# Tuning an antibody Fv against a D-alanyl carrier protein

The target is the D-alanyl carrier protein of Bacillota, a small protein that carries D-alanine for the modification of teichoic acids. The site is strongly acidic, a stretch of helices and loops where aspartates and glutamates surround a few aliphatic side chains.

Target sequence: MEEKILAILEELCGDEVVREDLDINLTEEDLLDSLDYAELLTEIESAFGIVISPSEVAREDMDTPNKIIAQVKKRLTQ

Starting Fv: VH: QVQLVQSGAEVKKPGASVKVSCKAFGYGSTLGLIHWVRQAPGQGLEWVGWIVSTTGNTNYAQKFQGRVTMTRDTSISTAYMELSRLRSDDTAVYYCARPLRGYGHLAIWGQGTMVTVSS VL: DIQMTQSPSSVSASVGDRVTIACRASESVSNFLNWYQQRPGKAPQLLIYAASNLHSGVPSRFSGSGSGTDFTLTINSLQPEDFATYYCQQHKSSPRTFGGGTKLEIK

Modelled complex:
């Protein structure tokens, strides 16, 4: 669910701004580095039982809270 | 590497407005997420709000809601804070600051802009 | 709003001393807690982020600890340049709030 994703992002980014601006670019604003992104994918698997491979999704399709939510929702309906 | 340079000191009368600028400089510099923090003479730090430069979205402390407007011009890497209906207890140094990486940790600060509101 | 309470409000100490400054949040802020140093007439400077991580270039005599509501900044072997005012700041929620500050003065 969206709340679980936002909680993960807040913890990894260390800033509530990810809840306040769902279109904030996590890469351009330096909120989520390569290690954080790898951890994000692990946390998504733990929370939802889905695996998002870095090779399957371009980083720019996962670089805002809204985009991440959309990717997770897509996979939950399949 | 990023440096924030603010506009000069201002003296205002009660009821007026002030607009403070904050320009980002340095190799590869971007404006980023800009926080505004003020400090009255001899007092502590008080958060005013933030602006996300890429979206223009803002978040203001409730105390300033309705009197503060934060804007930016990304083409010149400059953020602005305008405070209206000034009163004497708005006398303070106003800082812009930004994080380098999340955690809301304000790693880069402008030099401050003294705003004096005198009757 | 989350209130941040610092203690003491001021402390006198000598070069070489160990100083501990406390910061308490009115509700849990997890590790979303920063420490800043401010010298007279200067902008604040970041010391510690995420409760315990030293910012780049900060001497190792500074350390931070704590989580939830209770946090501590420790300065080991105080140096002349450490005489300043110190602020904690939470960023778990808006508005971001600072402690009232601790002024560290030379004895």
């Amino acid at each position: 669910m969206e709340e679980k994703i936002l909680a993960i992002l807040e913890e990894l980014c260390g800033d509530e701004v990810v809840r306040e601006d769902l279109d904030i670019n996590l890469t351009e604003e330096d909120l989520l580095d390569s290690l954080d992104y790898a951890e994000l994918l692990t946390e998504i698997e733990s929370a939802f039982g889905i695996v998002i491979s870095p090779s399957e999704v371009a980083r720019e399709d996962m670089d805002t809270p809204n985009k991440i939510i959309a990717q997770v929702k897509k996979r939950l309906t399949q | 590497q990023v440096q924030l340079v603010q506009s000069g000191a201002e003296v205002k009368k009660p009821g007026a407005s002030v607009k403070v600028s904050c320009k980002a400089f340095g190799y590869g510099s971007t404006l980023g997420l800009i926080h505004w923090v003020r400090q009255a003479p001899g007092q502590g730090l008080e958060w005013v709000g933030w602006i996300v430069s890429t979206t223009g979205n803002t978040n203001y402390a409730q105390k300033f809601q309705g009197r503060v407007t934060m804007t930016r011009d990304t083409s010149i890497s400059t953020a602005y804070m305008e405070l209206s209906r000034l009163r004497s207890d708005d006398t303070a140094v106003y800082y812009c600051a930004r994080p380098l990486r999340g955690y809301g940790h304000l790693a880069i600060w402008g030099q401050g802009t003294m705003v004096t509101v005198s009757s | 709003d989350i209130q941040m309470t610092q203690s003491p409000s001021s402390v006198s100490a000598s070069v070489g001393d160990r100083v501990t400054i406390a910061c308490r949040a009115s509700e849990s802020v997890s590790n979303f807690l920063n420490w800043y140093q401010q010298r007279p007439g200067k902008a604040p400077q970041l010391l510690i982020y995420a409760a315990s991580n030293l910012h780049s270039g900060v001497p190792s005599r500074f350390s931070g600890s704590g989580s939830g509501t209770d946090f501590t900044l420790t300065i080991n072997s105080l140096q002349p340049e450490d005489f300043a005012t110190y602020y904690c700041q939470q960023h778990k929620s808006s508005p971001r709030t600072f402690g009232g500050g601790t002024k560290l003065e030379i004895k």

All structures and effects here come from comparing computed predictions, not from measurement. Numbering is sequential along each chain rather than by an antibody scheme. Binder residues carry VH or VL, and unprefixed residues are the target's. Each variant is built on and compared with the reference, meaning the best design so far.

## 1. VH Leu100Asn

VH Leu100, in CDR-H3, only grazes Asp30. The swap to asparagine is worth a look because it doesn't move predicted binding, and the starting design remains the reference. The asparagine finds no lasting partner, which suggests this side chain contributes little.

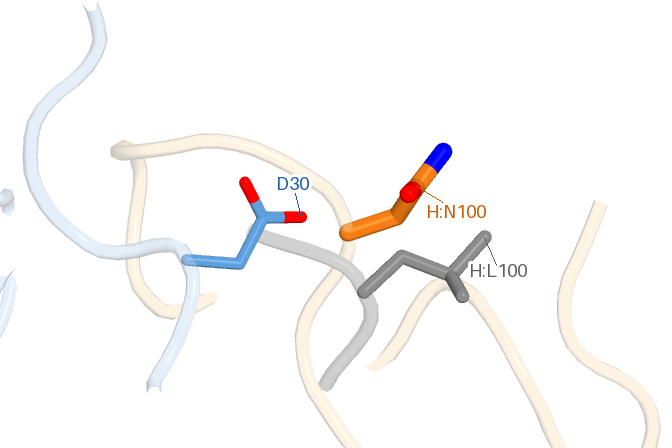
VH Leu100Asn near Asp30, with the old side chain in gray, the new one in orange and target residues in blue. Only one of the repeated predictions is pictured each time, with dashes for its possible hydrogen bonds; the discussion ignores those that don't recur across predictions.

## 2. VH Val52Lys

VH Val52, in CDR-H2, rests against Asp21 and Ile24. Per the model, lysine here probably lowers affinity sharply, and it is dropped. The complex cannot be placed with confidence. A positive charge might seem to suit this target, but the space probably fits only a compact side chain.

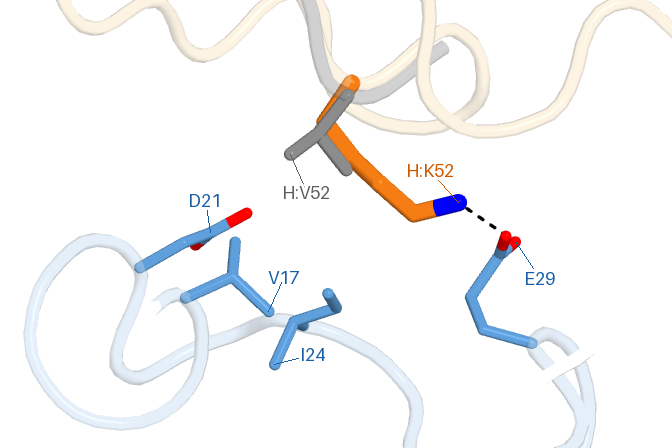
VH Val52Lys with target Val17, Asp21, Ile24 and Glu29.

## 3. VH Arg101Lys and Tyr103Trp

In CDR-H3, VH Arg101 forms salt bridges with Asp33 and Asp36, while VH Tyr103 pairs its backbone with those of Cys13 and Gly14. Assessed for binding, the variant is predicted to match the reference, which stays.

Lysine keeps the bridge to Asp33, tryptophan keeps the backbone bond to Cys13, and VH Arg98 gains a bridge to Asp30. Preserving charge and aromatic character may let the gains and losses balance.

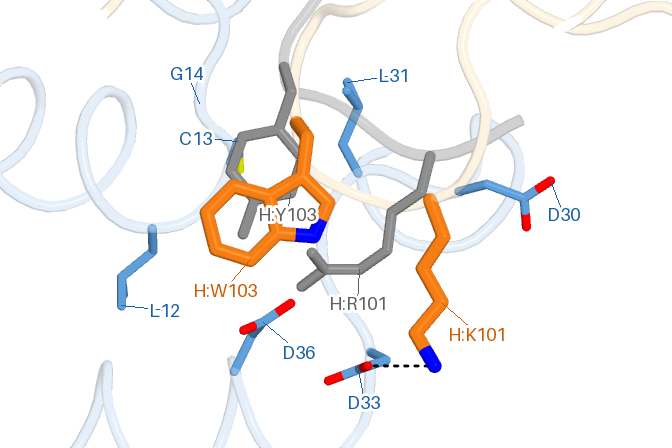
VH Arg101Lys and Tyr103Trp with target Cys13, Gly14, Asp33 and Asp36.

## 4. VH Leu33His, Thr55Tyr, Leu100Glu and Arg101Ala

These swaps span all three heavy-chain CDRs. VH Leu33 lies against Val17, VH Thr55 hydrogen-bonds to Asp21, VH Leu100 brushes Asp30, and VH Arg101 pairs with Asp33 and Asp36. The combination is instructive because it severely impairs predicted binding, and it is discarded.

No reliable pose emerges. Adding a carboxylate and removing a cation near acidic residues is plausibly costly, as is the extra bulk, but no single swap can be blamed.

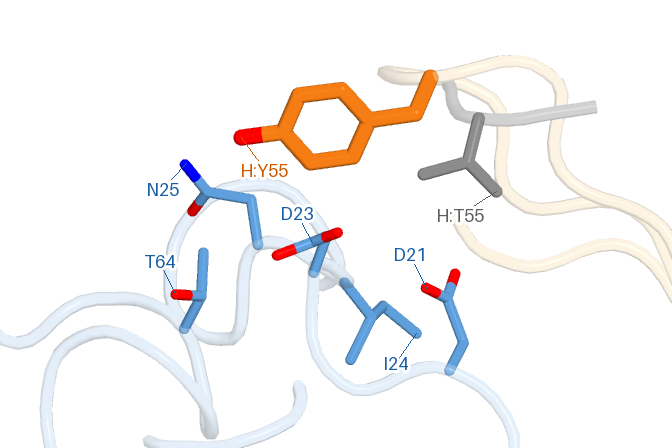
VH Thr55Tyr with target Asp21, Asp23, Ile24 and Asn25.

## 5. VH Asn59Lys

VH Asn59, in CDR-H2, just reaches Glu20. According to the model, lysine probably does not alter affinity, so the reference stands. The lysine does form a salt bridge with Glu20, and nearby loop residues gain contacts with Asn25 and Glu29. The ion pair may only repay the cost of shedding water.

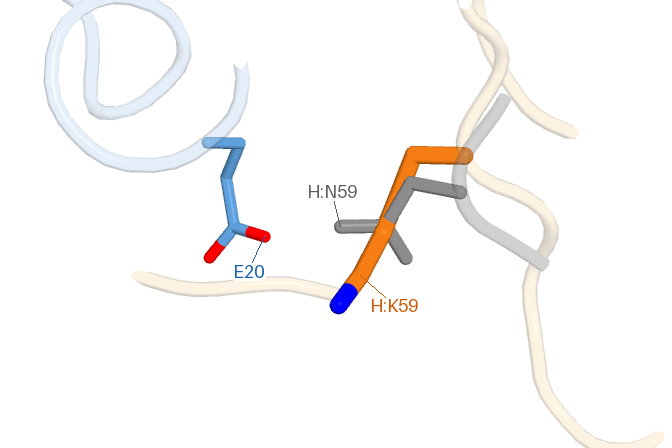
VH Asn59Lys beside target Glu20.

## 6. VH Tyr103Leu and Gly104Leu

Both CDR-H3 residues bond through their backbones, VH Tyr103 to Cys13 and Gly14, and VH Gly104 to Asp15. In the binding comparison, the variant is predicted to hold less strongly than the reference and is set aside.

Its pose is uncertain. The loop may need glycine's small size or flexibility, though the lost aromatic ring could also matter.

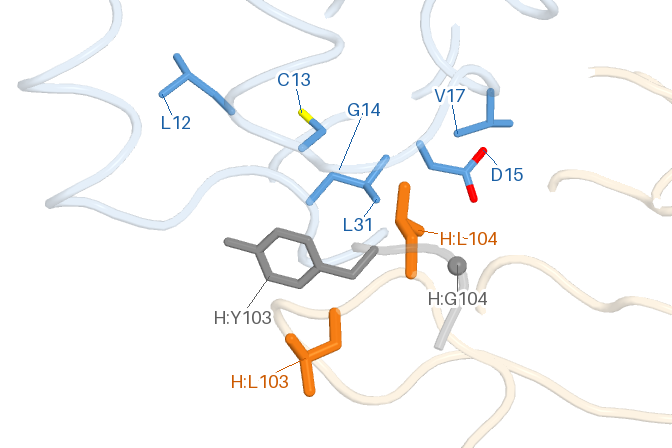
VH Tyr103Leu and Gly104Leu with target Cys13, Gly14, Asp15 and Val17.

## 7. VL Phe32Arg

VL Phe32, in CDR-L1, lies against Glu10 and Gly14. Arginine here deserves attention because it improves predicted binding, and this variant becomes the reference.

The arginine keeps that packing, forms salt bridges with Glu10 and Glu11, and hydrogen-bonds to the Glu10 backbone. It probably suits the spot because it covers the same surface while pairing with charges that a phenyl ring cannot satisfy.

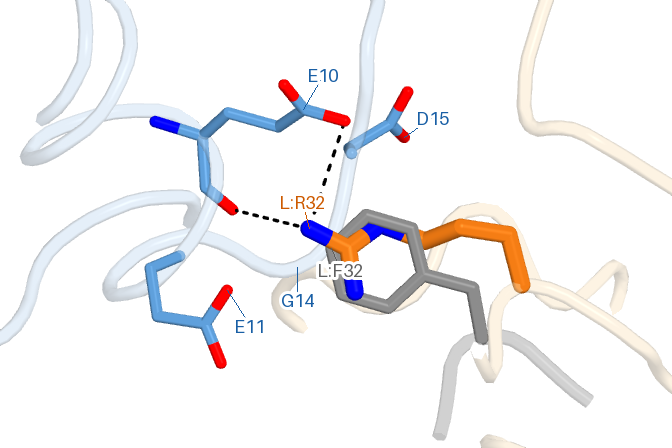
VL Phe32Arg with target Glu10, Glu11, Gly14 and Asp15.

## 8. VH Gly32Tyr and Leu33Asn

In CDR-H1, VH Gly32 skims Glu29, while VH Leu33 touches Val17 and bonds to Glu29 through its backbone. Per the model, the pair of swaps probably lowers affinity, and neither is kept.

Tyrosine spreads over Glu28, Glu29 and Asp30, but asparagine gives up Val17, and VL Arg32 loses its hold on Gly14 and the Glu10 backbone. The added bulk may shift how the whole Fv sits.

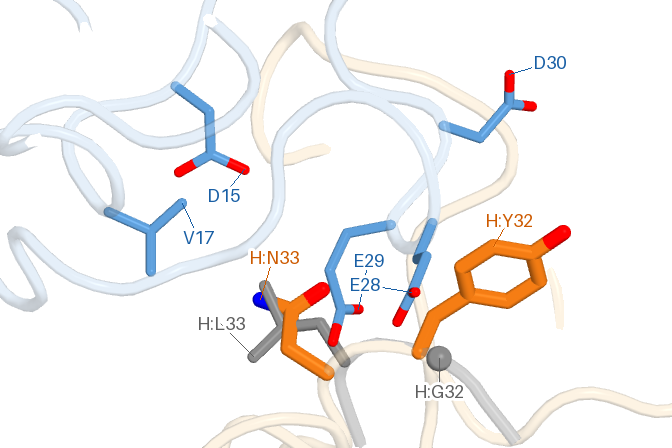
VH Gly32Tyr and Leu33Asn with target Val17, Glu28, Glu29 and Asp30.

## 9. VH Gly32Asp

Here VH Gly32, at the edge of Glu29, changes alone. Assessed against the reference, the variant is predicted to bind less strongly and is dropped.

The aspartate puts a negative charge close to Glu29, and VL Arg32 loses the same contacts as before. Repulsion is a likely cause, perhaps together with a general preference for glycine here.

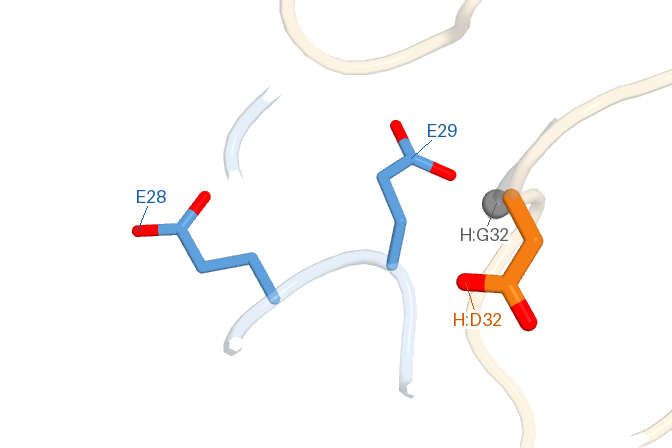
VH Gly32Asp beside target Glu28 and Glu29.

## 10. VH Thr54Ser and Arg101Lys, VL Ser93Lys and Arg96Lys

VH Thr54, in CDR-H2, touches Glu28 and bonds to Glu29, and VH Arg101 bridges Asp33 and Asp36. In CDR-L3, VL Ser93 grazes Glu16 and Glu20, and VL Arg96 pairs with Asp15 and Glu20. The set merits a look because it improves modelled binding, and all four swaps enter the reference.

The serine keeps the Glu29 bonds and adds one to the Asn25 backbone, while VH Thr30 and VH Ser53 gain bonds to Glu28 and Glu29 respectively. VH Lys101 rests on Asp30, VL Lys96 pairs with Glu20, and VL Lys93 has no steady partner. Losing threonine's methyl may let CDR-H2 settle closer, but the credit belongs to the group.

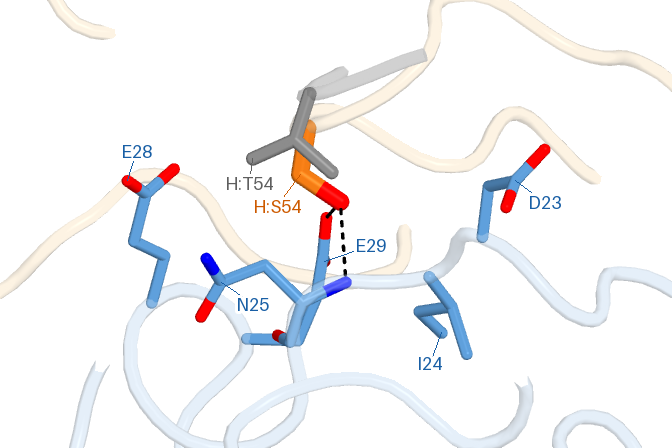
VH Thr54Ser with target Asn25, Glu28 and Glu29.

## 11. VH Pro99Ile and Tyr103His, VL Val29Ile and Arg32Phe

In CDR-H3, VH Pro99 lightly touches Asp15, and VH Tyr103 now only skims Cys13 and Gly14. In CDR-L1, VL Val29 has no stable contact, while VL Arg32 bridges Glu10 and Glu11. The model indicates that these swaps probably lower affinity, so the reference holds.

VH Ile99 meets Asp30 and Leu31, VH His103 makes only glancing contacts, and VL Ile29 stays uninvolved. The restored phenylalanine packs but cannot form salt bridges, which, given variant 7, probably explains part of the loss.

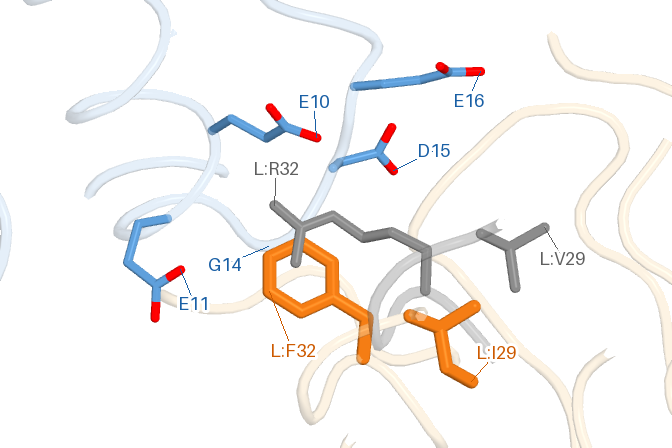
VL Arg32Phe and Val29Ile with target Glu10, Glu11 and Gly14.

## 12. VH Pro99Asn and VL His55Leu

VH Pro99 has only its light touch on Asp15, and VL His55, in CDR-L2, makes no steady contact. When binding is assessed, the variant is predicted to hold more strongly than the reference and replaces it.

The asparagine hydrogen-bonds to the backbones of Glu29 and Asp30, as a proline side chain cannot. VH Lys101 gains a backbone bond to Asp30, and VL Arg32 regains its bond to the Glu10 backbone. Since the leucine finds no partner, asparagine is the likelier contributor, although neither is tested alone.

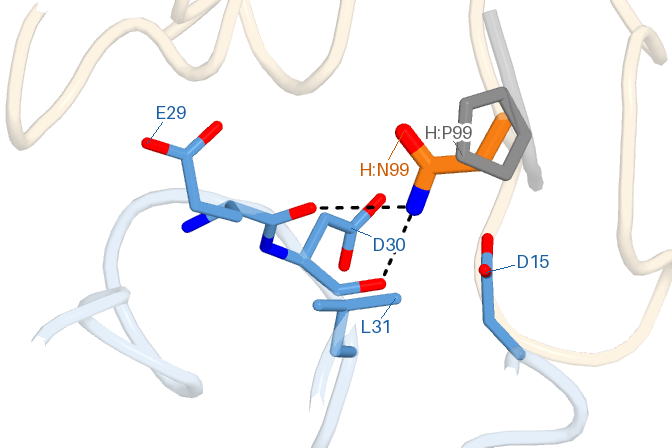
VH Pro99Asn with target Asp15, Glu29, Asp30 and Leu31.

## 13. VH Gly32His, Ser53Tyr, Asn57Tyr and Lys101Tyr

VH Gly32 borders Glu29, the VH Ser53 backbone bonds to it, and VH Asn57 bonds to Asp21. VH Lys101 now runs along Asp30, Leu31 and Asp33, reaching Asp36 and the Leu12 backbone. These swaps are worth examining because they greatly impair predicted binding, and none is kept.

Histidine contacts Glu28 through Asp30, and VH Tyr53 retains the backbone bond. However, VH Tyr57 loses the Asp21 hydrogen bond, VH Tyr101 hardly reaches Asp30, and VH Arg98 loses its bridge to Asp30. Together, the rings probably disrupt a close polar fit.

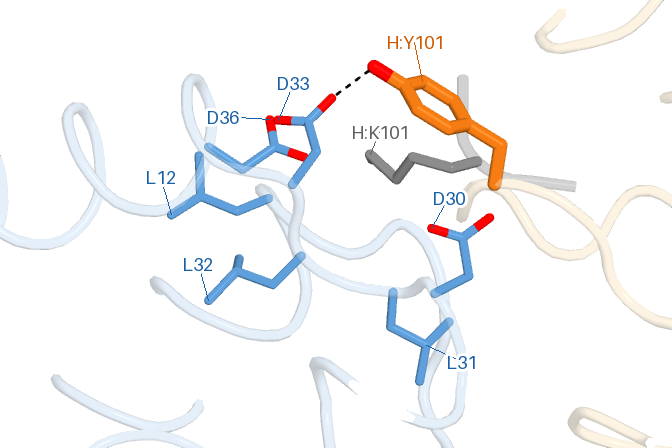
VH Lys101Tyr with target Leu12, Asp30, Leu31, Asp33 and Asp36.

## 14. VH Leu33Asn

VH Leu33, which contacts Val17 and Glu29, now changes alone. Per the model, asparagine probably leaves affinity unaltered, and leucine stays.

The backbone bond to Glu29 survives and the Val17 packing goes. VH Asn99 trades its partners for Asp15, and new bonds form to Glu16, perhaps in compensation. This points to the tyrosine as the trouble in variant 8, though the reference has since changed.

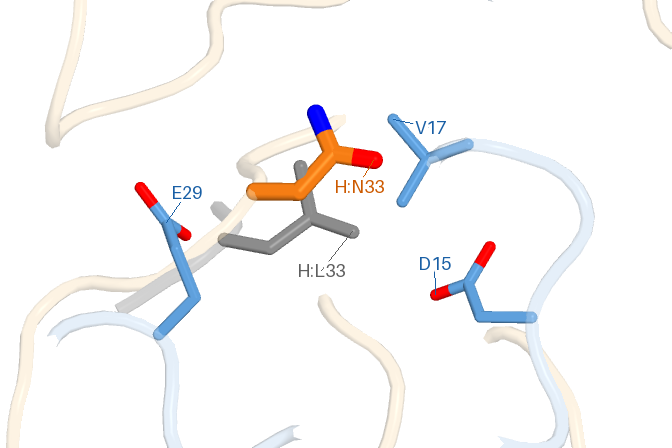
VH Leu33Asn with target Asp15, Val17 and Glu29.

## 15. VH Val52Arg and Thr55Asn, VL Arg32His and His91Asn

VH Val52 sits among Asp21, Ile24 and Glu29, and VH Thr55 bonds to Asp21. VL Arg32 bridges Glu10 and Glu11, while VL His91, in CDR-L3, brushes Gly14 and Glu16. Judged on binding, the variant is predicted to be far weaker than the reference and is discarded.

There is no trustworthy pose to inspect. Crowding at VH position 52 and loss of the light-chain arginine would both fit earlier results.

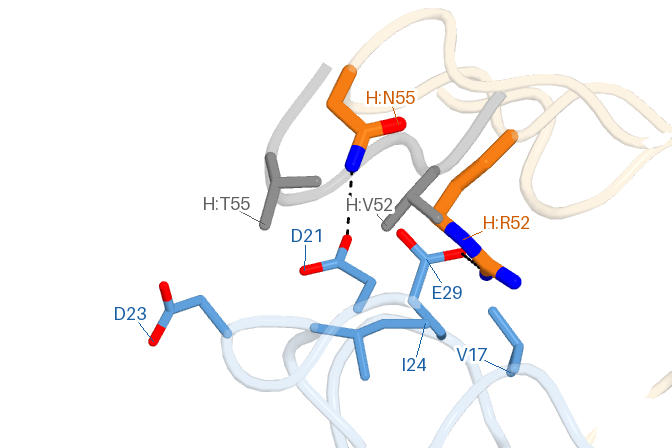
VH Val52Arg and Thr55Asn with target Asp21, Asp23, Ile24 and Glu29.

## 16. VH Leu33Lys and Val52His

VH Leu33 and VH Val52 cover the nonpolar Val17 and Ile24 respectively. This pair is informative because it badly impairs computed binding, and the reference stays. The pose is again unresolved. Every larger, polar replacement for VH Val52 has accompanied a steep fall, so histidine is suspect, though the lysine may contribute.

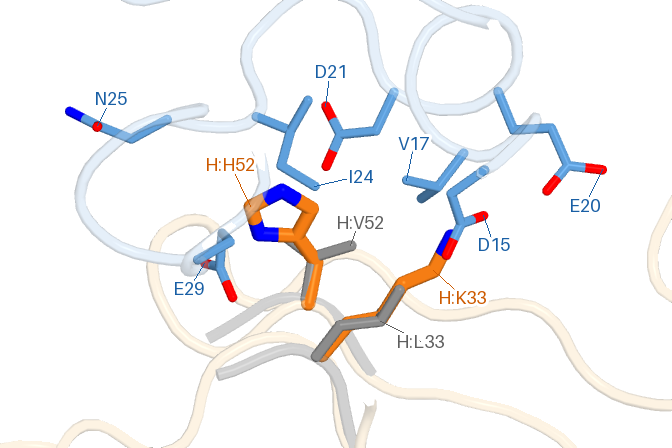
VH Val52His and Leu33Lys laid onto the reference's pose, with target Val17, Asp21, Ile24 and Glu29.

## 17. VH Ser53Gly and Arg98Gly

VH Ser53 bonds to Glu29 through its backbone, and VH Arg98, at the base of CDR-H3, pairs with Asp30. By the model's estimate, the glycines probably lower affinity a great deal, and they are dropped.

The backbone bond persists, but the salt bridge disappears, and VH Val52, VH Ser54 and VH Asn99 each lose contact with Asn25 or Glu29 in part. Lost charge and looser loops could both be responsible.

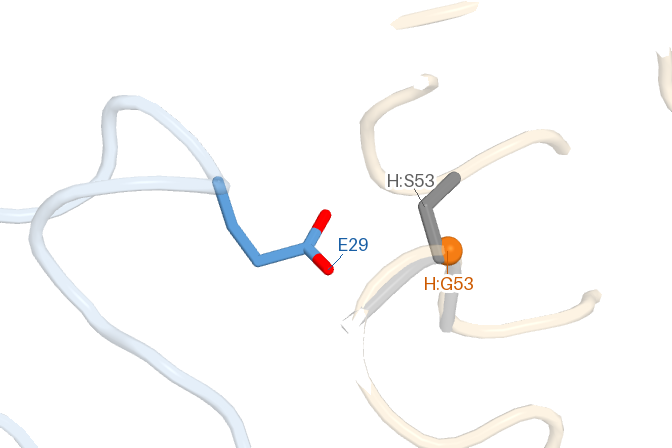
VH Ser53Gly beside target Glu29.

## 18. VH Lys101Ile

VH Lys101 lies along Asp30, Leu31 and Asp33, with hydrogen bonds to Leu12 and Asp30 and a bridge to Asp36. Assessed for binding, the variant is expected to equal the reference, so lysine stays.

Isoleucine loses the polar bonds but packs from Asp30 through Asp33, including Leu32. Nonpolar contact can apparently stand in for charge here.

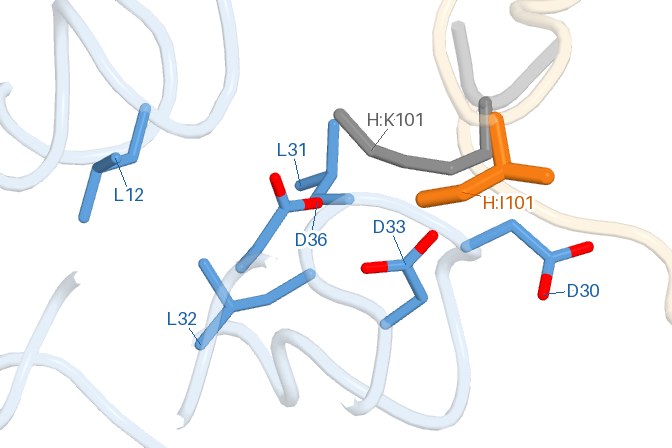
VH Lys101Ile with target Asp30, Leu31, Leu32, Asp33 and Asp36.

## The final design

The best design is variant 12, which is predicted to bind far better than the start. It carries VH Thr54Ser, Pro99Asn and Arg101Lys, together with VL Phe32Arg, His55Leu, Ser93Lys and Arg96Lys.

Final Fv: VH: QVQLVQSGAEVKKPGASVKVSCKAFGYGSTLGLIHWVRQAPGQGLEWVGWIVSSTGNTNYAQKFQGRVTMTRDTSISTAYMELSRLRSDDTAVYYCARNLKGYGHLAIWGQGTMVTVSS VL: DIQMTQSPSSVSASVGDRVTIACRASESVSNRLNWYQQRPGKAPQLLIYAASNLLSGVPSRFSGSGSGTDFTLTINSLQPEDFATYYCQQHKKSPKTFGGGTKLEIK

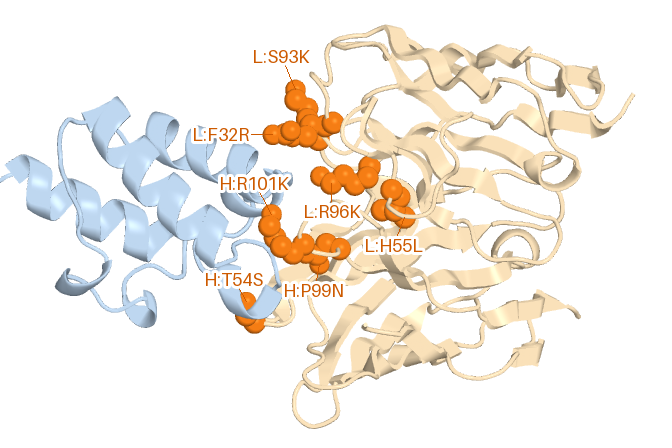
The final complex, with the target in pale blue, the binder in pale orange and the side chains that differ from the start as orange spheres.

## What this target wants

The predictions favor positive charges placed where they fit against carboxylates. The clearest case is VL Arg32 at Glu10 and Glu11. In the final model, VL Lys92 also pairs with Glu10, VL Lys96 with Glu16, and VH Arg98 with Asp30. Charge is not always decisive, since lysine at VH 59 adds no predicted affinity and VH 101 accepts arginine, lysine or isoleucine.

They also favor compact side chains along Asp21 to Asp30. VH Val52 supplies the packing, while VH Ser54, VH Thr55, VH Asn57 and VH Asn99 supply hydrogen bonds, though the evidence for these polar residues comes from grouped swaps.

The models argue against larger polar residues at VH 52, acidic or bulky replacements for VH Gly32, and several new aromatic rings at once. They also disfavor stripping VH Ser53 and VH Arg98 to glycine together, or replacing both VH Tyr103 and VH Gly104 with leucine.